# Designing a nanobody against a Halobaculum DUF7344 protein

The target is a DUF7344 domain-containing protein from Halobaculum.

Target sequence: MSEDARVSPETYDTWFELLADELRRRLLFELADRSSSGAIVSVPDDIVRPNEDADTLSVHLRHVHLPKLADSNVIDWNRDAGTVSQGLAFDRIRPVIRSVRSIDDIGRPER

Starting nanobody, numbered sequentially along its chain: QVQLQESGGGLVQAGGSLRLSCTTSGFTSSIRVISWFRQAPGEEREFVGAISAKKGITYYADSVKGRFTISRDNAKNTFYLQMNSLKTEDTAVYYCAAIVNPRVTGSDYDYWGQGTQVTVSS

Folding the sequences together gives this model.
Amino acid sequence: MSEDARVSPETYDTWFELLADELRRRLLFELADRSSSGAIVSVPDDIVRPNEDADTLSVHLRHVHLPKLADSNVIDWNRDAGTVSQGLAFDRIRPVIRSVRSIDDIGRPER
Amino acid sequence: QVQLQESGGGLVQAGGSLRLSCTTSGFTSSIRVISWFRQAPGEEREFVGAISAKKGITYYADSVKGRFTISRDNAKNTFYLQMNSLKTEDTAVYYCAAIVNPRVTGSDYDYWGQGTQVTVSS
Repeated sequence: MSEDARVSPETYDTWFELLADELRRRLLFELADRSSSGAIVSVPDDIVRPNEDADTLSVHLRHVHLPKLADSNVIDWNRDAGTVSQGLAFDRIRPVIRSVRSIDDIGRPER
Repeated sequence: QVQLQESGGGLVQAGGSLRLSCTTSGFTSSIRVISWFRQAPGEEREFVGAISAKKGITYYADSVKGRFTISRDNAKNTFYLQMNSLKTEDTAVYYCAAIVNPRVTGSDYDYWGQGTQVTVSS
């Protein structure tokens, strides 16, 4: 892909839909924070919160969220290993992920 | 071994409500997650929602969120799917399924019920 290729309006709409869910944002933020594009995130363990149940979160991710993210090539999902890495489209969406993260973090308590 | 049996299916008019039951038996203390799935004729099985057996934490597919509620009654070893504001698109065979073993590769669910038919008429 050319470095100068512009993102179509349809692609932006898709990206905003992916970012419209807190759990999808949480995973994408974790991926963006890793220093290497090959870095692996273990789901649910690397993103589960203390007040959540890892088994149910894993079910929700596998059946709802990970398919959506993988279908758009934003993540690479190894279903058998339970791991996620940056997909082929990740570098294109990365600036949007980082911008949303700074807005989403405003005023949130840490745990 | 764990056994699951769905009940409560039937015919209901659009806009109506129906409650399904998933009665569990056998080594029920081993159940980690109960999930509901549905399958319409000619379609792939679709995730509906899940509940953690011990914590009661729930998650739902987007298509049913706000209309369906999963709950449990530990005294009866039974999990429920309350379906409100039913649409003709909700017509399907509904299954409950259980996760017992952690870190199961290949398959998400160890046990499945036989299914109960829900038909929503216009």

Every structure here is modelled, and every statement about binding is a prediction computed from those models rather than a measurement.

## The CDR loops around target Thr56 and Val59

Q: The binder's Ala50, in CDR2, only grazes target Val59, while Asp108, in CDR3, forms a salt bridge with target Arg62. What happens on mutating Ala50 to Val and Asp108 to Phe?

A: The mutant is predicted to bind better and becomes the incumbent, the design on which further mutations are made. Val50 packs against target Thr56 and Val59, and Phe108 against target Val59 and Arg62. Elsewhere, binder Val104 reaches target Asp80 and Ala81, and binder Tyr109 hydrogen-bonds to target His63. Covering the hydrophobic Val59 plausibly outweighs the lost salt bridge, though this pair cannot show each mutation's share.

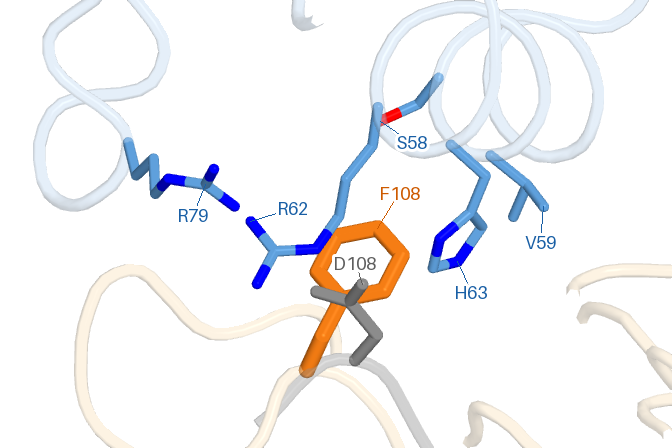
Asp108 to Phe, with the old side chain in gray, the new in orange, and target residues including Val59, Arg62 and His63 in blue. Only one of the repeated predictions is pictured each time, with dashes for its possible hydrogen bonds; the text follows the consensus of the predictions, so the two can differ.

Q: Binder Val33, in CDR1, rests against target Asp55 and Thr56. How does Val33 to His fare?

A: Predicted affinity decreases sharply. His33 keeps both contacts and adds a hydrogen bond to Thr56, but binder Arg32, Lys55 and Val104 lose their packing against target Asp55, Asp53 and Asp80, respectively. The larger ring seems to fit only at the expense of other contacts.

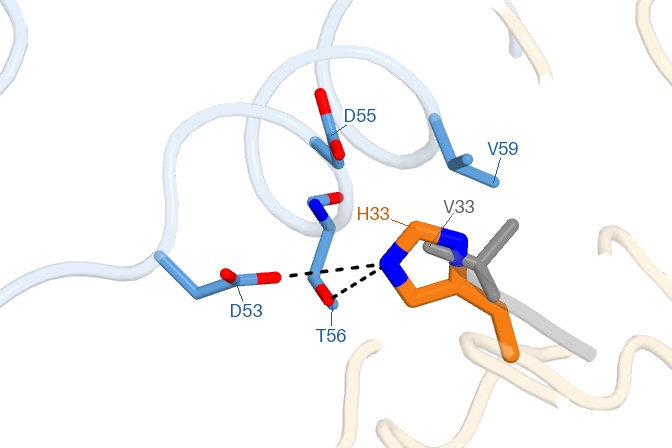
Val33 to His, with target Asp53, Asp55, Thr56 and Val59.

Q: Binder Ser35, in CDR1, brushes target Val59, and Ile57, in CDR2, lies against target Asp53. What follows from Ser35 to Tyr with Ile57 to Ala?

A: This mutant scores below the incumbent. Tyr35 meets target Val59 and His63, while Ala57 hardly reaches the target. The pose shifts, breaking binder Phe37's contact with His63 and binder Asp62's salt bridge to target Lys68. Either the added bulk or the lost isoleucine could be responsible.

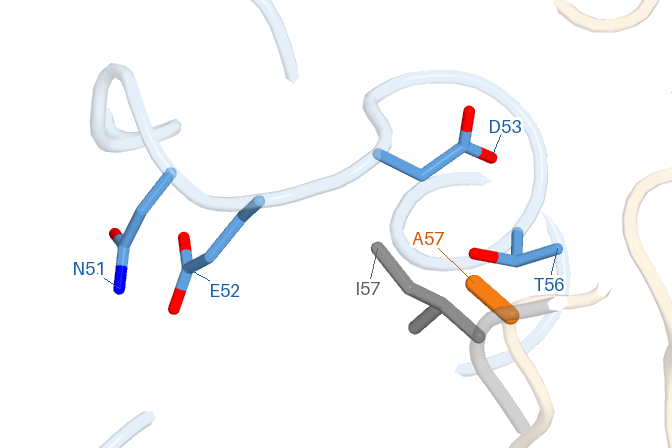
Ile57 to Ala, with target Glu52, Asp53 and Thr56.

Q: Binder Val33 touches target Asp55 and Thr56, and binder Phe108 covers target Val59 and Arg62. What about Val33 to Arg with Phe108 to Glu?

A: The modelled interaction gets much weaker, and the nanobody cannot be placed reliably. The new charges look complementary to Asp55 and Arg62, but burying charged groups means stripping away their water, a cost that may go unpaid here.

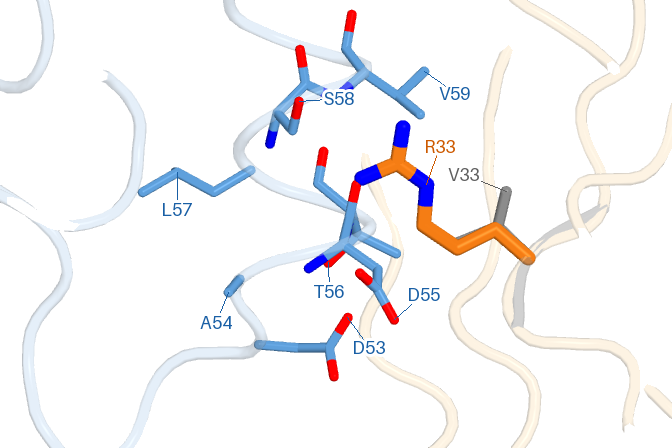
Val33 to Arg, laid onto the earlier design's pose, with target Asp53 through Val59.

Q: Binder Tyr59, in CDR2, spans target Thr56, Leu57 and His60. Suppose Tyr59 to Asn accompanies Val33 to Tyr, at the binder's contact with target Asp55 and Thr56. What then?

A: By the model, this mutant is far less likely to bind. No dependable pose emerges, so crowding at position 33 and lost packing at position 59 remain guesses.

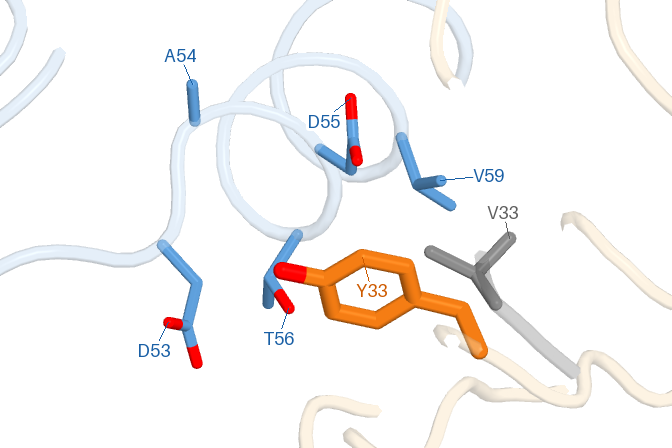
Val33 to Tyr, with target Asp53, Asp55, Thr56 and Val59.

Q: Those same two binder residues share target Thr56 as a contact. How does Val33 to Arg with Tyr59 to Ser compare with the incumbent?

A: It scores far below, again with no trustworthy arrangement of the two proteins. Arginine may be too long for one site, and serine too short to cover the other.

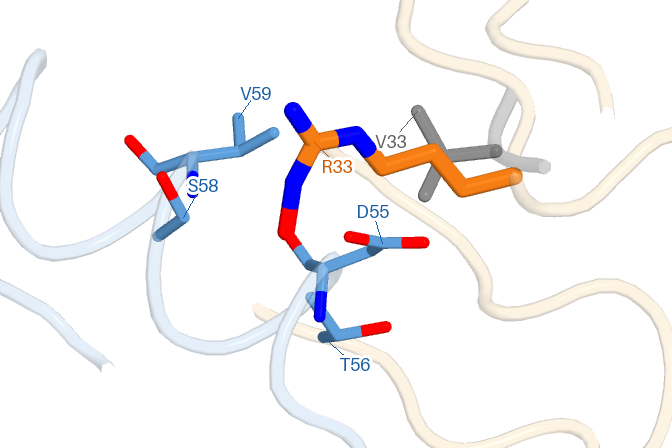
Val33 to Arg, with target Asp55, Thr56, Ser58 and Val59.

## The edges near target Asp53 and Asp80

Q: Binder Lys55, in CDR2, leans on Asp53 in a target loop. What does Lys55 to Arg do?

A: Predicted affinity is about the same, so the incumbent stays. Arg55 keeps the contact and adds a hydrogen bond to the backbone of target Glu52. At the edge of an interface, such a bond may merely replace one with water.

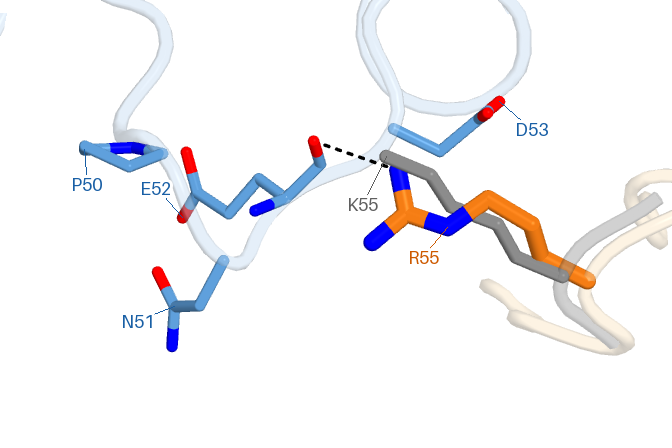
Lys55 to Arg, with target Pro50 through Asp53.

Q: Binder Val104, in CDR3, sits against target Asp80 and Ala81. What is the effect of Val104 to Asp?

A: The mutant scores about level with the incumbent and is not kept. Asp104 has no lasting contact with the target, which suggests that the valine's packing contributes little.

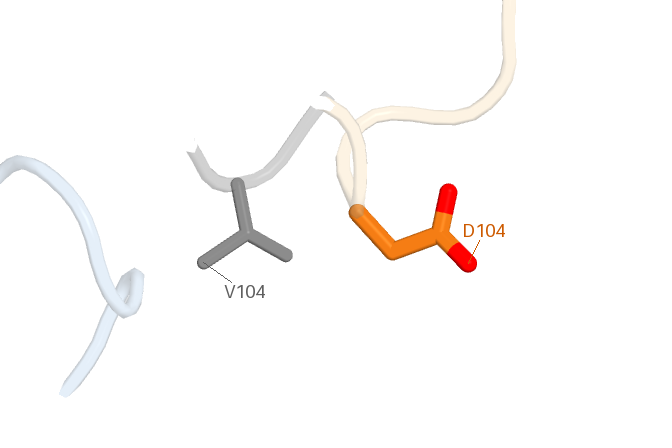
Val104 to Asp, with the old binder laid onto the new pose and no target residue close enough to draw.

Q: Binder Val33 and Val104 each touch a target aspartate, Asp55 and Asp80 respectively. What comes of Val33 to Arg with Val104 to Arg?

A: The pair is predicted to bind much worse, and its pose is too uncertain to read contacts from. Every mutant carrying Arg33 has shared this outcome, which makes it the likely cause, although it is never tried alone.

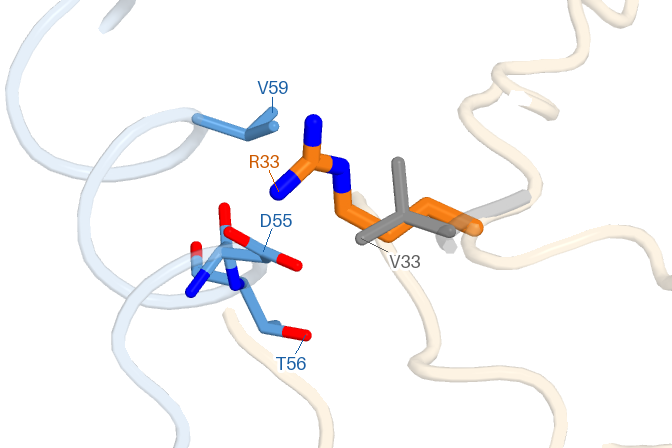
Val33 to Arg, with target Asp55, Thr56 and Val59.

## Along the target helix and its flanks

Q: Binder Arg32, in CDR1, packs against target Asp55 and forms a salt bridge with it, while binder Phe108 lies over target Val59 and Arg62. How does Arg32 to Tyr with Phe108 to Leu turn out?

A: The modelled interaction gets weaker. Tyr32 still touches Asp55 but cannot pair with its charge, and Leu108 makes no consistent contact. Either loss could explain the decline.

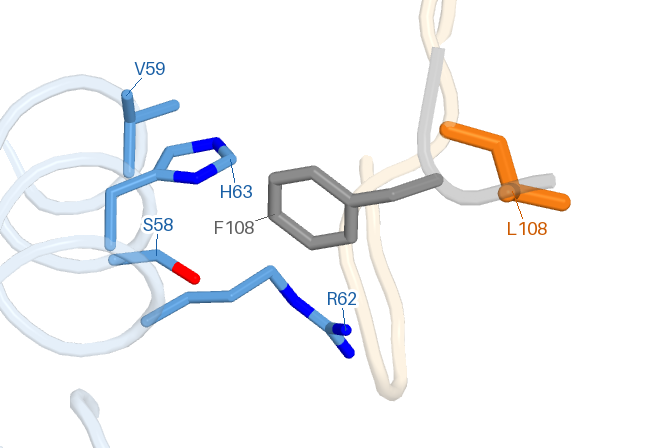
Phe108 to Leu, with target Ser58, Val59, Arg62 and His63.

Q: Binder Tyr59 contacts target Thr56, Leu57 and His60, and Ile99, in CDR3, just reaches target Val59. What about Tyr59 to Phe with Ile99 to Tyr?

A: Predicted affinity decreases. Phe59 keeps the same partners, Tyr99 only skims target Asp55, and binder Val104 leaves target Asp80. These small changes do not clearly explain the result.

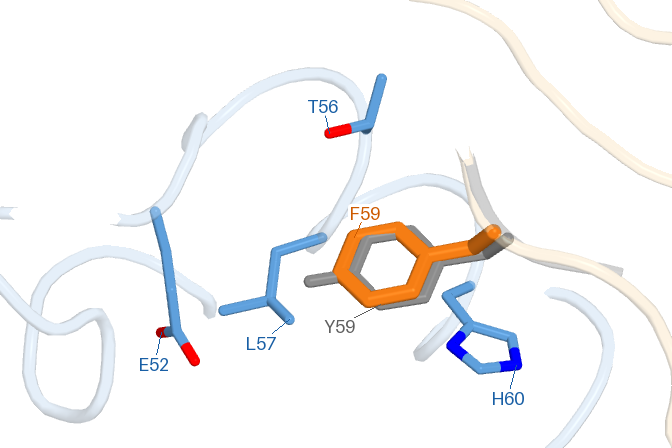
Tyr59 to Phe, with target Thr56, Leu57 and His60.

Q: Return to binder Lys55, resting on target Asp53. What happens with Lys55 to Leu?

A: The modelled interaction is essentially unchanged, and lysine stays. Leu55 also packs against Asp53, so a positive charge appears dispensable here.

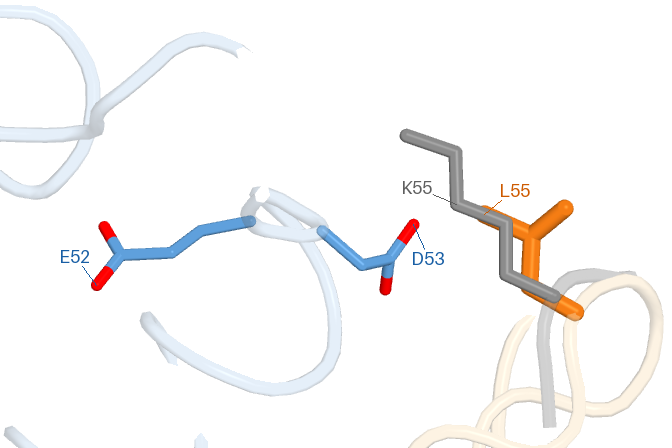
Lys55 to Leu, with target Glu52 and Asp53.

Q: Binder Val50 touches target Thr56 and Val59. What does the reversal Val50 to Ala do, with binder Phe108 still in place?

A: It is predicted to bind worse. Ala50 scarcely reaches Val59, and nearby contacts rearrange, with binder Val33 leaving Thr56 and binder Tyr59 leaving target Leu57. This single mutation isolates a contribution from Val50, whose two extra methyl groups probably fill a gap against the helix.

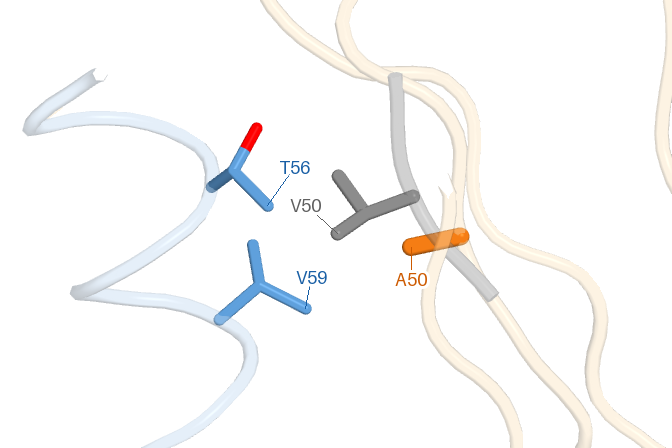
Val50 to Ala, with target Thr56 and Val59.

Q: At the binder's contact with target Asp80 and Ala81, how does Val104 to His fare?

A: Predicted affinity hardly moves, and the incumbent stands. His104 only brushes target Arg79 and Asp80. As with aspartate, giving up the packing here seems to cost little.

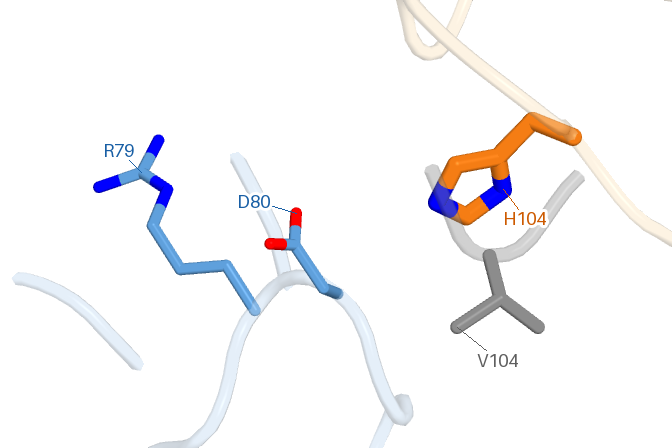
Val104 to His, with the old binder laid onto the new pose, beside target Arg79 and Asp80.

Q: Binder Ser35 makes glancing contact with target Val59. What follows from Ser35 to Gly?

A: The mutant scores about the same and is not carried forward. Gly35 has no stable contact with the target, so the serine side chain probably adds little.

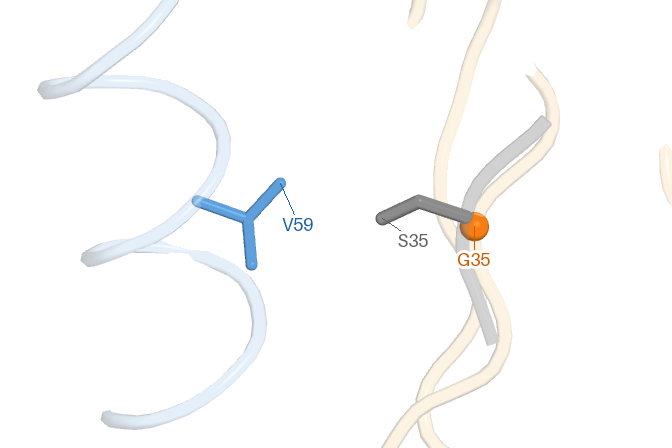
Ser35 to Gly, with target Val59.

Q: The ring of binder Tyr59 lies across target Thr56, Leu57 and His60. What does Tyr59 to Leu do?

A: Predicted affinity increases, and this mutant becomes the incumbent. Leu59 packs against Thr56 and His60 but not Leu57, while binder Val33 loses Thr56 and binder Val104 loses target Asp80. These lost contacts do not explain the gain. Perhaps the smaller hydrophobic side chain lets the binder settle more comfortably on the helix.

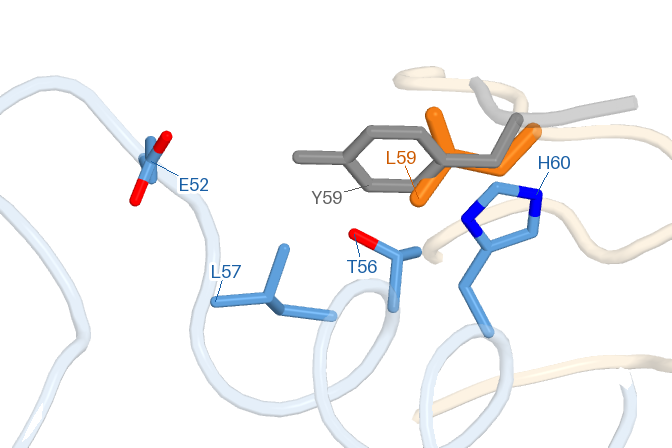
Tyr59 to Leu, with target Thr56, Leu57 and His60.

Q: Binder Ser52, in CDR2, lightly touches target Asp53 and Thr56, whereas binder Arg103, in CDR3, has no regular partner on the target. What comes of Ser52 to Tyr with Arg103 to His?

A: The mutant is much less likely to bind, by the model, and yields no convincing pose. A tyrosine may not fit where serine already reaches the target, but an effect of His103 on its loop cannot be excluded.

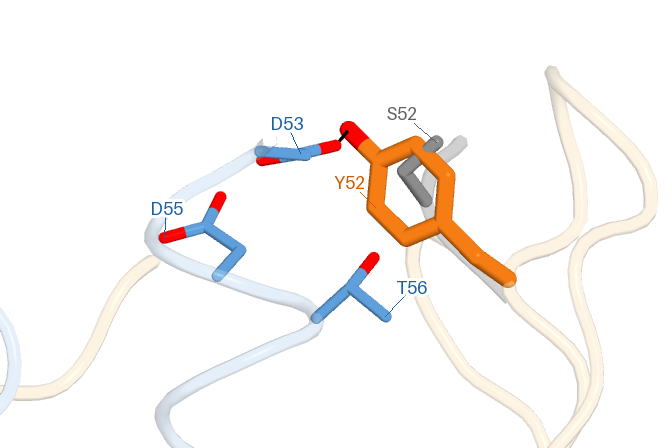
Ser52 to Tyr, with target Asp53, Asp55 and Thr56.

Q: Binder Val50 presses on target Thr56 and Val59, and Gly106, in CDR3, grazes target Asp80. How does Val50 to Thr with Gly106 to Gln compare?

A: It scores below the incumbent. Thr50 keeps only Val59, and Gln106 still just grazes Asp80. Two interactions of the incumbent also disappear: binder Lys55's salt bridge with target Asp53, and binder Tyr60's backbone hydrogen bond to target His60. Threonine resembles valine in shape, so its polar hydroxyl is a plausible cause, though Gln106 may contribute.

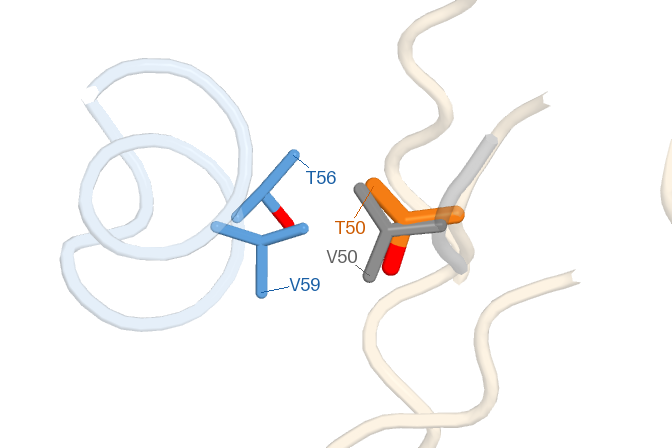
Val50 to Thr, with target Thr56 and Val59.

Q: Binder Arg32 forms its salt bridge with target Asp55, and Tyr109, in CDR3, hydrogen-bonds to target His63. What happens with Arg32 to Lys and Tyr109 to Ile?

A: The modelled interaction gets weaker. Lys32 retains the charge yet hardly meets Asp55, Ile109 makes no lasting contact, and binder Phe108 slips off target Val59. The lost polar interactions probably matter, but their effects cannot be separated.

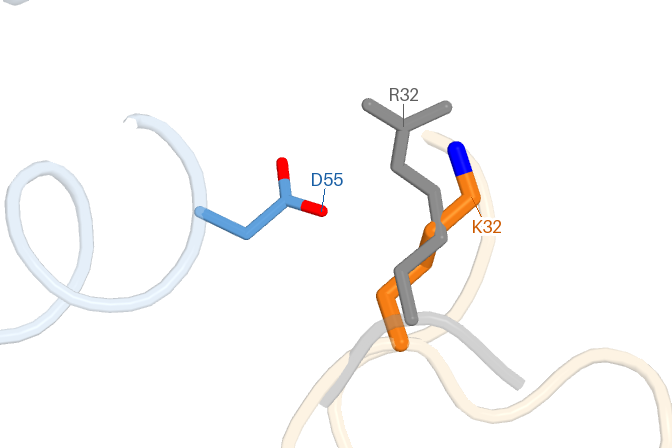
Arg32 to Lys, with target Asp55.

## The interface as a whole

The best design overall carries Ala50 to Val, Tyr59 to Leu and Asp108 to Phe. It is predicted to bind far better than the starting nanobody, with moderate confidence in the modelled interface.

Final sequence: QVQLQESGGGLVQAGGSLRLSCTTSGFTSSIRVISWFRQAPGEEREFVGVISAKKGITLYADSVKGRFTISRDNAKNTFYLQMNSLKTEDTAVYYCAAIVNPRVTGSFYDYWGQGTQVTVSS

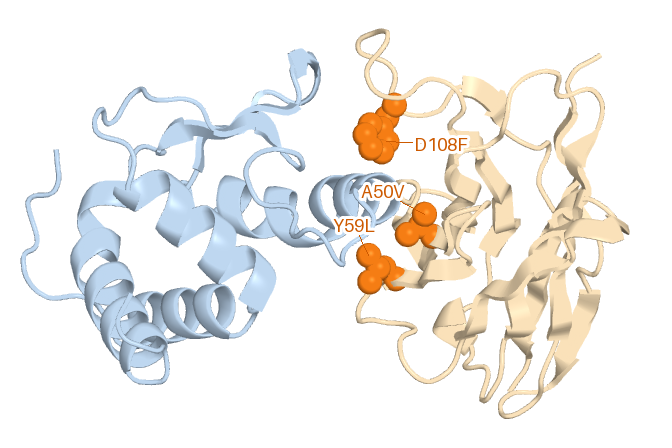
The final complex, with the target in pale blue, the binder in pale orange, and side chains that differ from the start as orange spheres.

The predictions favor a binder that covers the target's helical face from Thr56 to Val64 with well-fitting hydrophobic side chains. The clearest evidence is at binder positions 50 and 59, where single mutations place valine above alanine and leucine above tyrosine. Binder Phe108 covers target Val59 and Arg62, and an aromatic ring looks suitable there, although that position only changes alongside others. The framework's Phe37 and Phe47, never mutated, extend the patch over target His63.

Around this core, the favored design pairs binder Arg32 with target Asp55, binder Asp62 with target Lys68, and binder Tyr109 with target His63. These polar interactions look worth keeping, though none is tested alone. Binder positions 55 and 104 tolerate each single mutation tried, without predicted gain.

The predictions favor keeping a compact valine at binder position 33 and, less certainly, small residues at 35 and 52. They argue against bulk at those sites, and against trading the hydrophobic core for polar or charged side chains, even where an opposite charge lies nearby on the target.